Scientist: The target is phosphoribosyl-AMP cyclohydrolase from Gammaproteobacteria: MTNQNAQYPVPTGTHHFTPRELDFDKMGGLAPFVLQHAYTHEVLMVGFLNQQAWEASCKTGILTLYRRTLNRVWVMGEDDGQFVAICRVKVDCDNDTVLFETTADFPICGHGFKSCFYTELPVPVDH

The starting minibinder is: PSPDEIESEILTRALQEAEKTFRAQAAELAKDPRYEWLANDFERDANVVKIFLDYIEKKKSEGKMAALQNVRYFYNTAVFLLGRGKGDLEAISQ

The two are predicted to dock like this:
Amino acid sequence: MTNQNAQYPVPTGTHHFTPRELDFDKMGGLAPFVLQHAYTHEVLMVGFLNQQAWEASCKTGILTLYRRTLNRVWVMGEDDGQFVAICRVKVDCDNDTVLFETTADFPICGHGFKSCFYTELPVPVDH
Amino acid sequence: PSPDEIESEILTRALQEAEKTFRAQAAELAKDPRYEWLANDFERDANVVKIFLDYIEKKKSEGKMAALQNVRYFYNTAVFLLGRGKGDLEAISQ
């Protein structure tokens, strides 16, 4: 019996790193990713992938991103051993955004912050 | 050797065993085409651990020691991946 409550995709195996086709066309050859901690679920950073970075990330299991400011692919940690291991990969429902999980416990963001989201702004009460 | 060097060596040996475990599990699963997807996942986990071990060896070949906090991170990551792999194996056995 087909489960009609599953009109939305039901995840089958969240451990798969087999490359999928991502939709890079929406953003001129790029797809955004979110990096989240595997235990705390804290959002650590947001970045971008091109096709080459996506394939390298899936193949190696080490976060490889596209650095727009340098216009090149960048392997996280190759210089200092702070590799960002990809412990889980999820792709959004229209295949244009990636969620990575990592166990990285070192500062991801410069200046010693674990998350790039270290500045909090108040929520306005008078709109 | 210093306490840090002793801990680093213990953790490095644990990483070597984790890589062996992932590769052995991948090889066993690869015998059945229904589980090729999981075999590939275990092989990738082994490759992650191999990258960690290669970095440790690179620092050693330079006459240095990889920073202990990096080696601890490598170990904690391998433990996480081993735990998830056991869960995946249990899921397919049902």
């Amino acid at each position: 019996m087909t489960n009609q409550n599953a009109q939305y995709p039901v995840p089958t195996g969240t451990h798969h790193f087999t490359p999928r086709e991502l939709d890079f066309d929406k953003m001129g050859g790029l797809a955004p990713f979110v990096l989240q901690h595997a235990y705390t679920h804290e959002v650590l950073m947001v970045g971008f992938l091109n096709q080459q970075a996506w394939e390298a990330s899936c193949k190696t299991g080490i976060l490889t991103l596209y650095r727009r400011t340098l216009n090149r692919v960048w392997v996280m940690g190759e210089d200092d051993g702070q590799f960002v291991a990809i412990c889980r990969v999820k792709v959004d429902c229209d295949n244009d955004t990636v969620l990575f999980e990592t166990t990285a416990d070192f500062p991801i963001c410069g200046h010693g912050f674990k998350s790039c989201f270290y500045t909090e702004l108040p929520v306005p009460v008078d709109h | 050797p210093s306490p840090d060097e002793i801990e680093s060596e213990i953790l490095t040996r644990a990483l070597q065993e984790a890589e062996k475990t992932f590769r052995a599990q991948a090889a066993e699963l690869a015998k059945d085409p229904r589980y090729e997807w999981l075999a590939n996942d275990f092989e990738r986990d082994a490759n992650v651990v191999k990258i960690f071990l290669d970095y440790i060896e690179k620092k050693k070949s330079e006459g240095k020691m990889a920073a202990l906090q990096n080696v601890r991170y490598f170990y904690n990551t391998a433990v996480f991946l081993l735990g998830r792999g056991k869960g995946d194996l249990e899921a397919i056995s049902q």

Colleague: All structures and outcomes here are computed predictions, untested by experiment.

Scientist: Binder Y73, on helix 3, hydrogen-bonds to the backbone of target F83 and A85 and rests against F83, T103, A104 and F106. How does Y73N rate?

Colleague: Neutral, most likely, so the start remains the current lead. N73 only grazes target F106, the binder shifts, and its T77, F80 and L81 lose contacts. The contacts don't explain why this is tolerated.

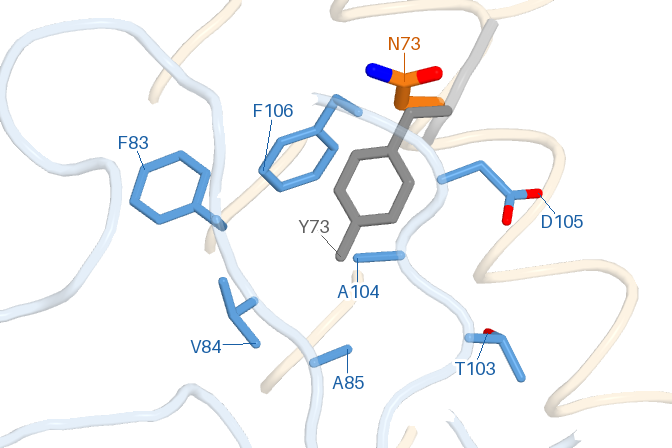
Y73N near target F83, A85 and F106, with the old side chain gray, the new orange and target residues blue. In every panel, a dashed line is a polar contact in that particular model; the text counts only contacts that most of the models share.

Scientist: Binder D45 hydrogen-bonds to target H15, and binder N70 to target D80's backbone. Would D45S with N70K hurt the grip?

Colleague: No, predicted binding holds steady, and neither is kept. S45 lets go, while K70 retains the bond and touches target G81. Binder Y55 loses its bond to target D80. Gains and losses may cancel.

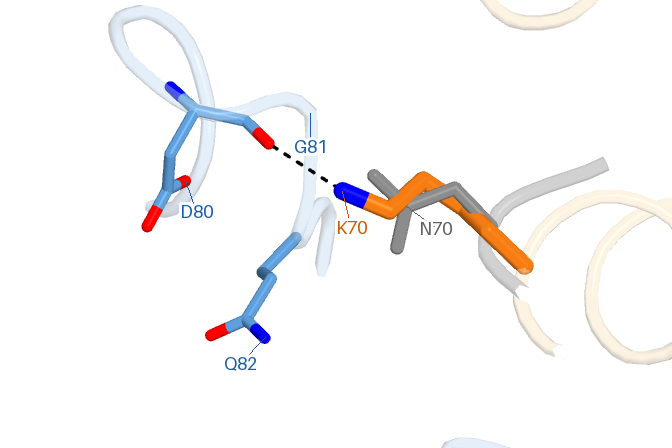
N70K beside target D80, G81 and Q82.

Scientist: Binder D41 touches target H16, and binder F80 lies against target A38, Y39, C87 and T103. Gain, loss or no change from D41N with F80Y?

Colleague: A predicted gain, making this the current lead. N41 has no steady contact, and Y80 keeps the same neighbors. Binder N47 now bonds to target K59's backbone and touches T60, while binder Y73 reaches target D105. The binder may seat better, but neither change can be credited alone.

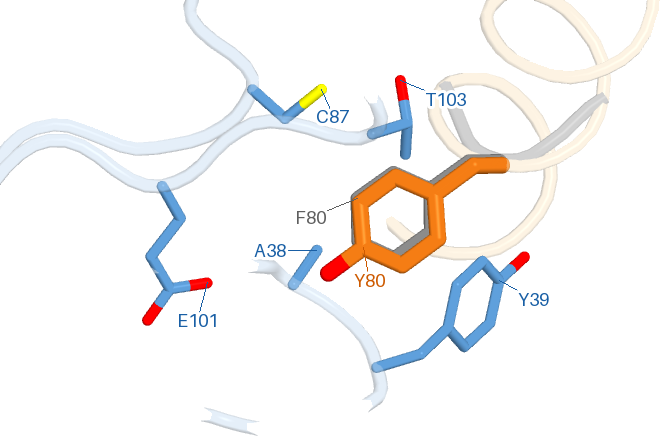
F80Y among target A38, Y39, C87 and T103.

Scientist: How would Y73F fare against the current lead? It removes the hydroxyl that bonds to the backbone of target F83 and A85.

Colleague: Likely far worse, with no reliable bound arrangement. A ring here may need its hydroxyl to satisfy the backbone groups it covers.

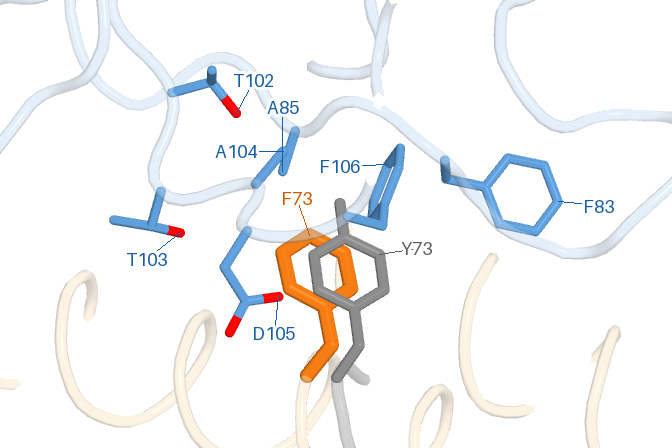
Y73F near target F83, A85 and F106.

Scientist: Binder F52 touches target F83, and binder T77 hydrogen-bonds to target T103. How do you rate F52K with T77Y?

Colleague: Very harmful, most likely, and the binder's placement becomes uncertain. Charge beside a hydrophobic ring could be responsible, as could crowding where the small threonine sat.

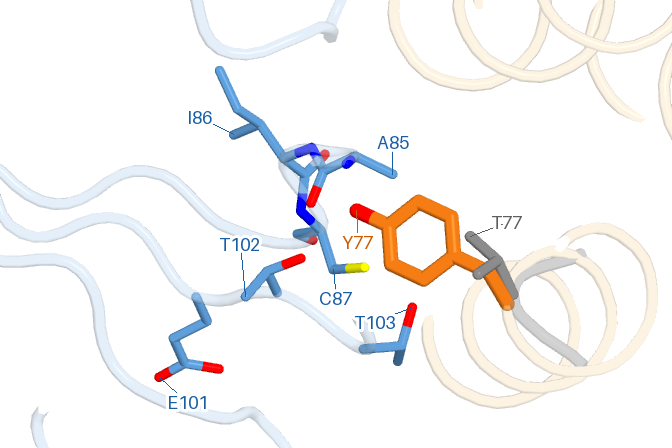
T77Y, overlaid on the earlier pose, near target A85, C87 and T103.

Scientist: Binder Y55, on helix 2, covers target D80, G81 and F83. Would Y55K hurt?

Colleague: Yes, predicted binding weakens greatly, and no convincing complex emerges. Lysine might complement the aspartate, but probably cannot replace a broad ring lying across this loop.

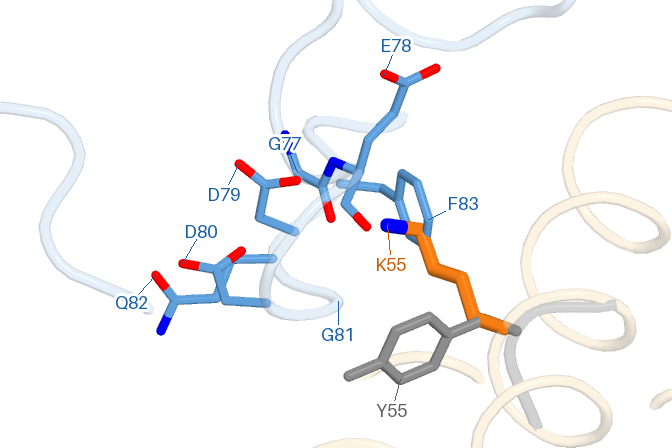
Y55K, overlaid on the earlier pose, near target D80, G81 and F83.

Scientist: Binder D88, on helix 3, has no steady target contact. Gain, loss or no change from D88Q?

Colleague: A predicted loss. Q88 brushes target H15. Helix 2 gains contacts with target F17 and C58 but loses those with K59 and T60. Removing negative charge near target R88 may matter, though the cause is unclear.

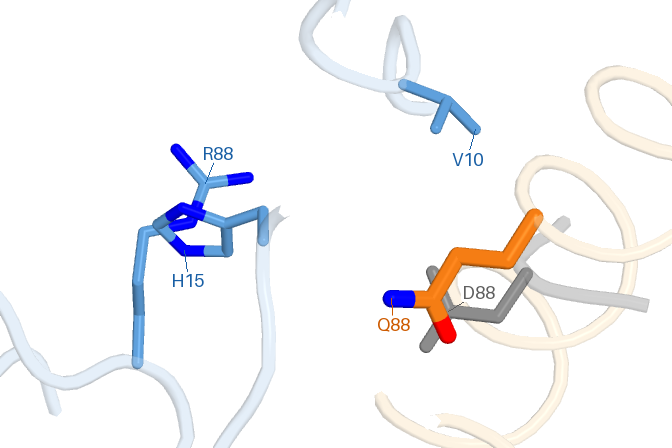
D88Q near target V10, H15 and R88.

Scientist: Binder F74, also on helix 3, leans on target F83. How would F74Y fare?

Colleague: Likely better, and it joins the current lead. Y74 keeps that contact and adds a hydrogen bond to target G81's backbone. The hydroxyl probably helps by finding a partner without sacrificing ring packing.

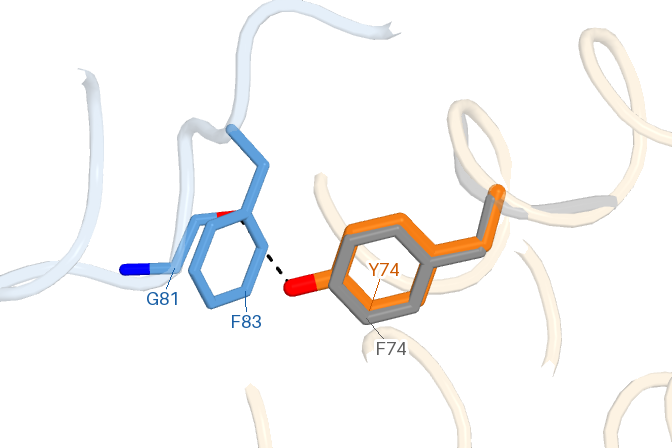
F74Y beside target G81 and F83.

Scientist: Binder F52 meets that same target F83 from helix 2. How does F52Y rate?

Colleague: Very harmful, most likely. Y52 still touches target F83, and binder V48 gains contact with target I62, so the contacts don't explain it. Perhaps this hydroxyl is buried without a partner.

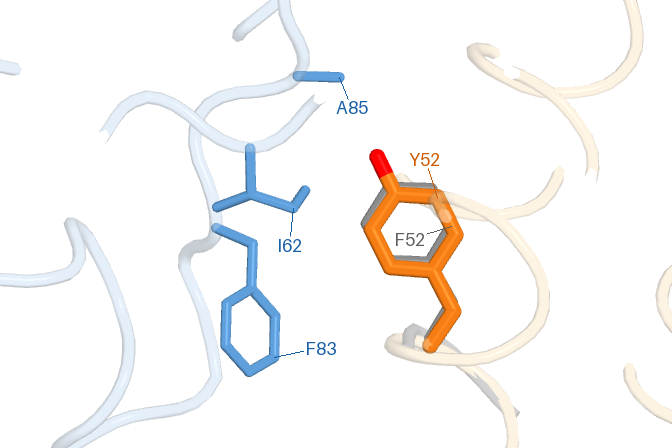
F52Y near target I62, F83 and A85.

Scientist: Binder R84 bonds to target C87's backbone but sits near target R88, another positive charge. Would R84D hurt the grip?

Colleague: Yes, it is expected to weaken binding. D84 forms a salt bridge with target R88 but gives up the backbone bond, which may be worth more than the charge pairing.

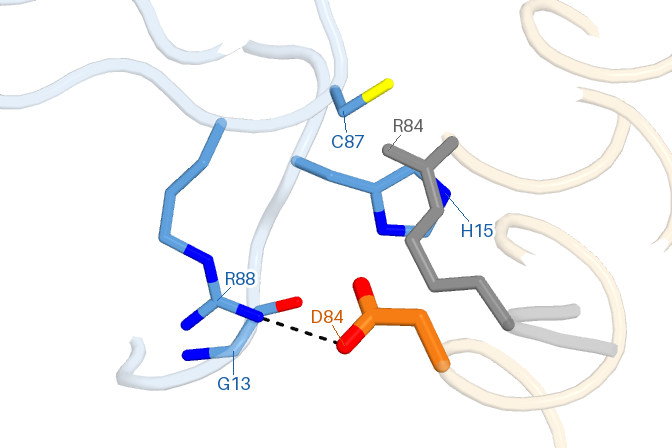
R84D near target H15, C87 and R88.

Scientist: Binder I51, on helix 2, nestles against target T60, I62 and F83. Gain, loss or no change from I51N?

Colleague: A large predicted loss, with no dependable pose. A polar amide probably suits this largely hydrophobic patch poorly.

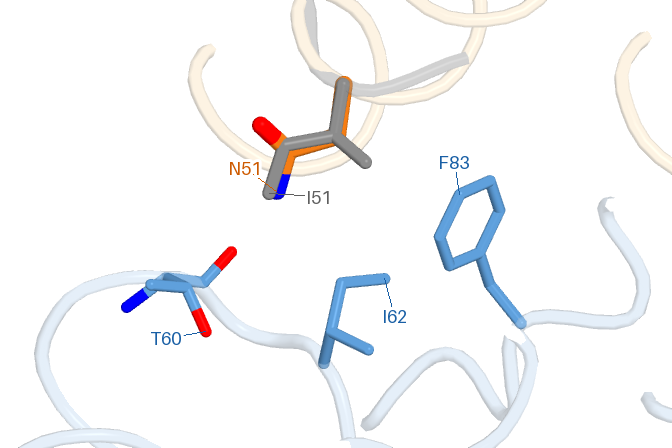
I51N, overlaid on the earlier pose, near target T60, I62 and F83.

Scientist: Binder R44 rests on target G61. How would R44K compare with the current lead?

Colleague: Likely on par, so arginine stays. K44 keeps that contact and bonds to target I86's backbone. Either long, positive side chain seems to serve.

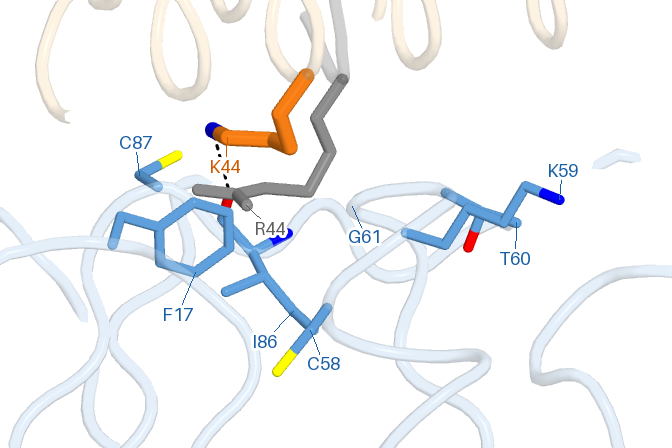
R44K near target G61 and I86.

Scientist: How do you rate F52I with R84Q, replacing the ring against target F83 and the arginine bonded to target C87?

Colleague: Very harmful, most likely. The binder cannot be placed with confidence. Isoleucine may fit poorly where a flat ring sat, and glutamine may fall short of the backbone, but their effects can't be separated.

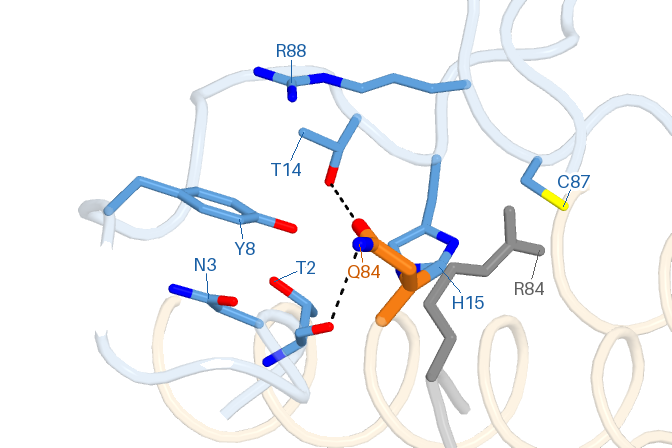
R84Q near target H15, C87 and R88.

Scientist: Would Y73F and R84D together hurt? The old residues bond to the target backbone at F83, A85 and C87.

Colleague: Yes, modelled binding is far weaker. The binder shifts, with F73 touching only target A104 and F106, and D84 finding no steady partner. A new backbone bond between binder V48 and target T60 apparently cannot make up for changes that are each unfavorable alone.

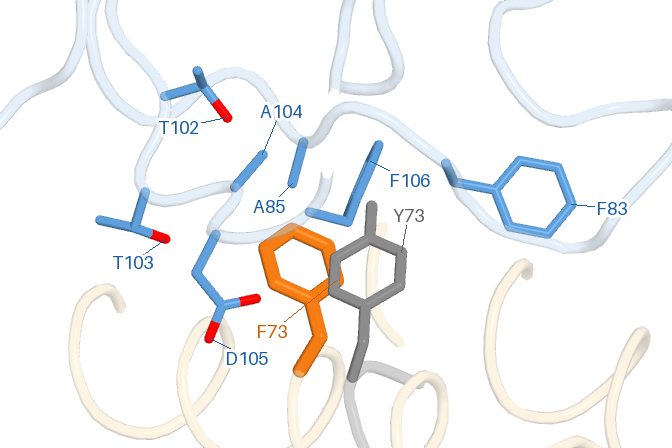
Y73F near target F83, A85, A104 and F106.

Scientist: Binder R44 touches target G61, and binder Y80 covers target A38, Y39, C87 and T103. Gain, loss or no change from R44E with Y80F?

Colleague: A large predicted loss. E44 just skims target C58, F80 keeps the ring's contacts, and binder N47 loses its bond to target K59. Charge reversal may unsettle helix 2, though the missing hydroxyl could also contribute.

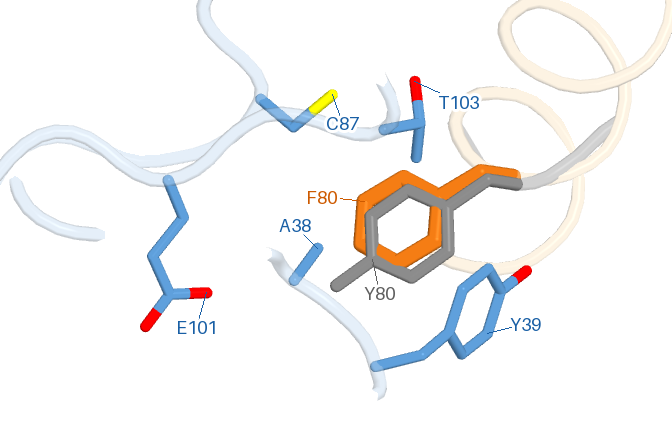
Y80F among target A38, Y39, C87 and T103.

Scientist: Next to that ring, binder L81 touches target C87. How would Y80I with L81M fare?

Colleague: Likely worse than the current lead. I80 reaches only target T103, M81 has no lasting contact, and binder Y73 and T77 lose hold of target T103. Thinner packing along helix 3 probably outweighs new contacts from helix 2, with either change possibly at fault.

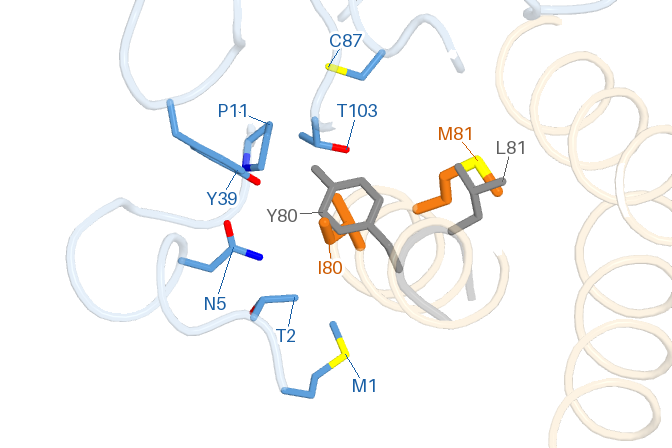
Y80I and L81M near target Y39, C87 and T103.

Scientist: How does Y73V rate? It removes both the ring and the hydroxyl bonded to target F83 and A85.

Colleague: Harmful, most likely. V73 touches target A104 and F106 but cannot make those bonds, and binder N47 loses its bond to target K59. Hydrophobic contact alone seems insufficient here.

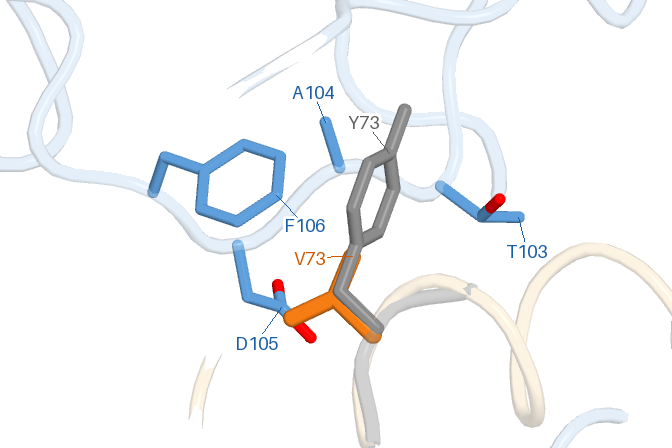
Y73V near target A104 and F106, with the old binder overlaid on the new pose.

Scientist: Binder I51 sits against target T60, I62 and F83, and binder R84 bonds to target C87. Would I51R with R84E hurt the grip?

Colleague: Yes, predicted binding falls sharply, leaving no trustworthy pose. Arginine brings bulk and charge to a hydrophobic patch, and glutamate's side chain cannot donate the backbone bond. Either could be responsible.

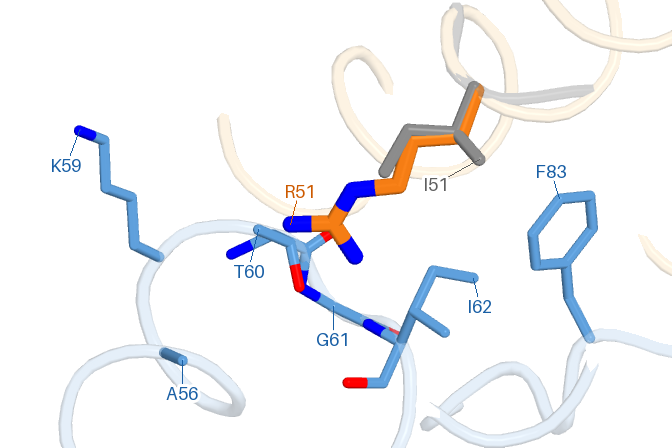
I51R, overlaid on the earlier pose, near target T60, I62 and F83.

Scientist: Binder Y73 and Y80 both touch target T103, with one also reaching target F83 and the other target Y39. Gain, loss or no change from Y73E with Y80K?

Colleague: A large predicted loss. Neither new residue holds a contact, the binder moves, and its T77 loses the bond to target T103. These charged side chains probably favor water over the surfaces the rings covered.

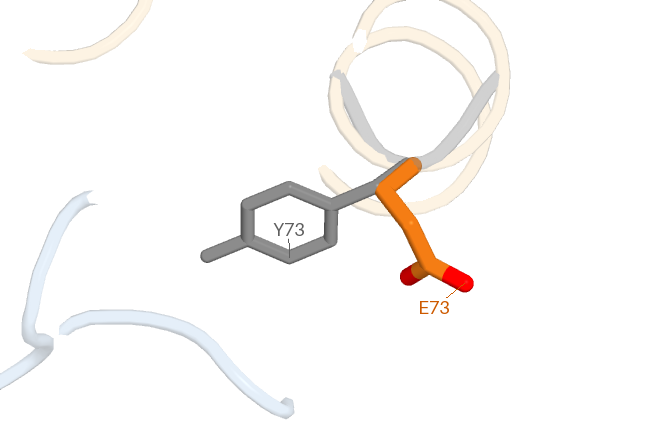
Y73E, with the old binder overlaid on the new pose.

Scientist: Which design comes out best?

Colleague: The one carrying D41N, F74Y and F80Y, which has a confidently modelled interface and is predicted to bind far better than the start: PSPDEIESEILTRALQEAEKTFRAQAAELAKDPRYEWLANNFERDANVVKIFLDYIEKKKSEGKMAALQNVRYYYNTAVYLLGRGKGDLEAISQ

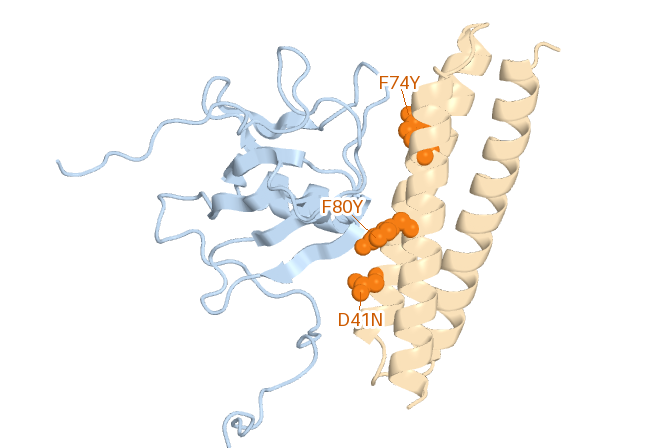
The final complex, with the target pale blue, the binder pale orange and side chains that differ from the start as orange spheres.

Scientist: What does this target want from a binder?

Colleague: The predictions favor hydrophobic and aromatic side chains around target F83, supplied by binder I51, F52 and Y55 on helix 2 and Y73 and Y74 on helix 3. Tyrosine is preferred at 73 and 74, where its hydroxyl reaches the target backbone, and phenylalanine at 52. Further along the binder, they favor keeping the small, polar T77 for target T103, the ring of Y80 for the patch around target Y39, and L81 and R84 for packing and backbone bonding at target C87. Binder position 44 accepts arginine or lysine.

They disfavor polar or charged replacements at binder positions 51 and 52, lysine at 55, and purely hydrophobic ones at 73, although asparagine there is tolerated in the starting design. They also argue against changing binder D88 to glutamine, or trading the backbone bond of binder R84 for a salt bridge.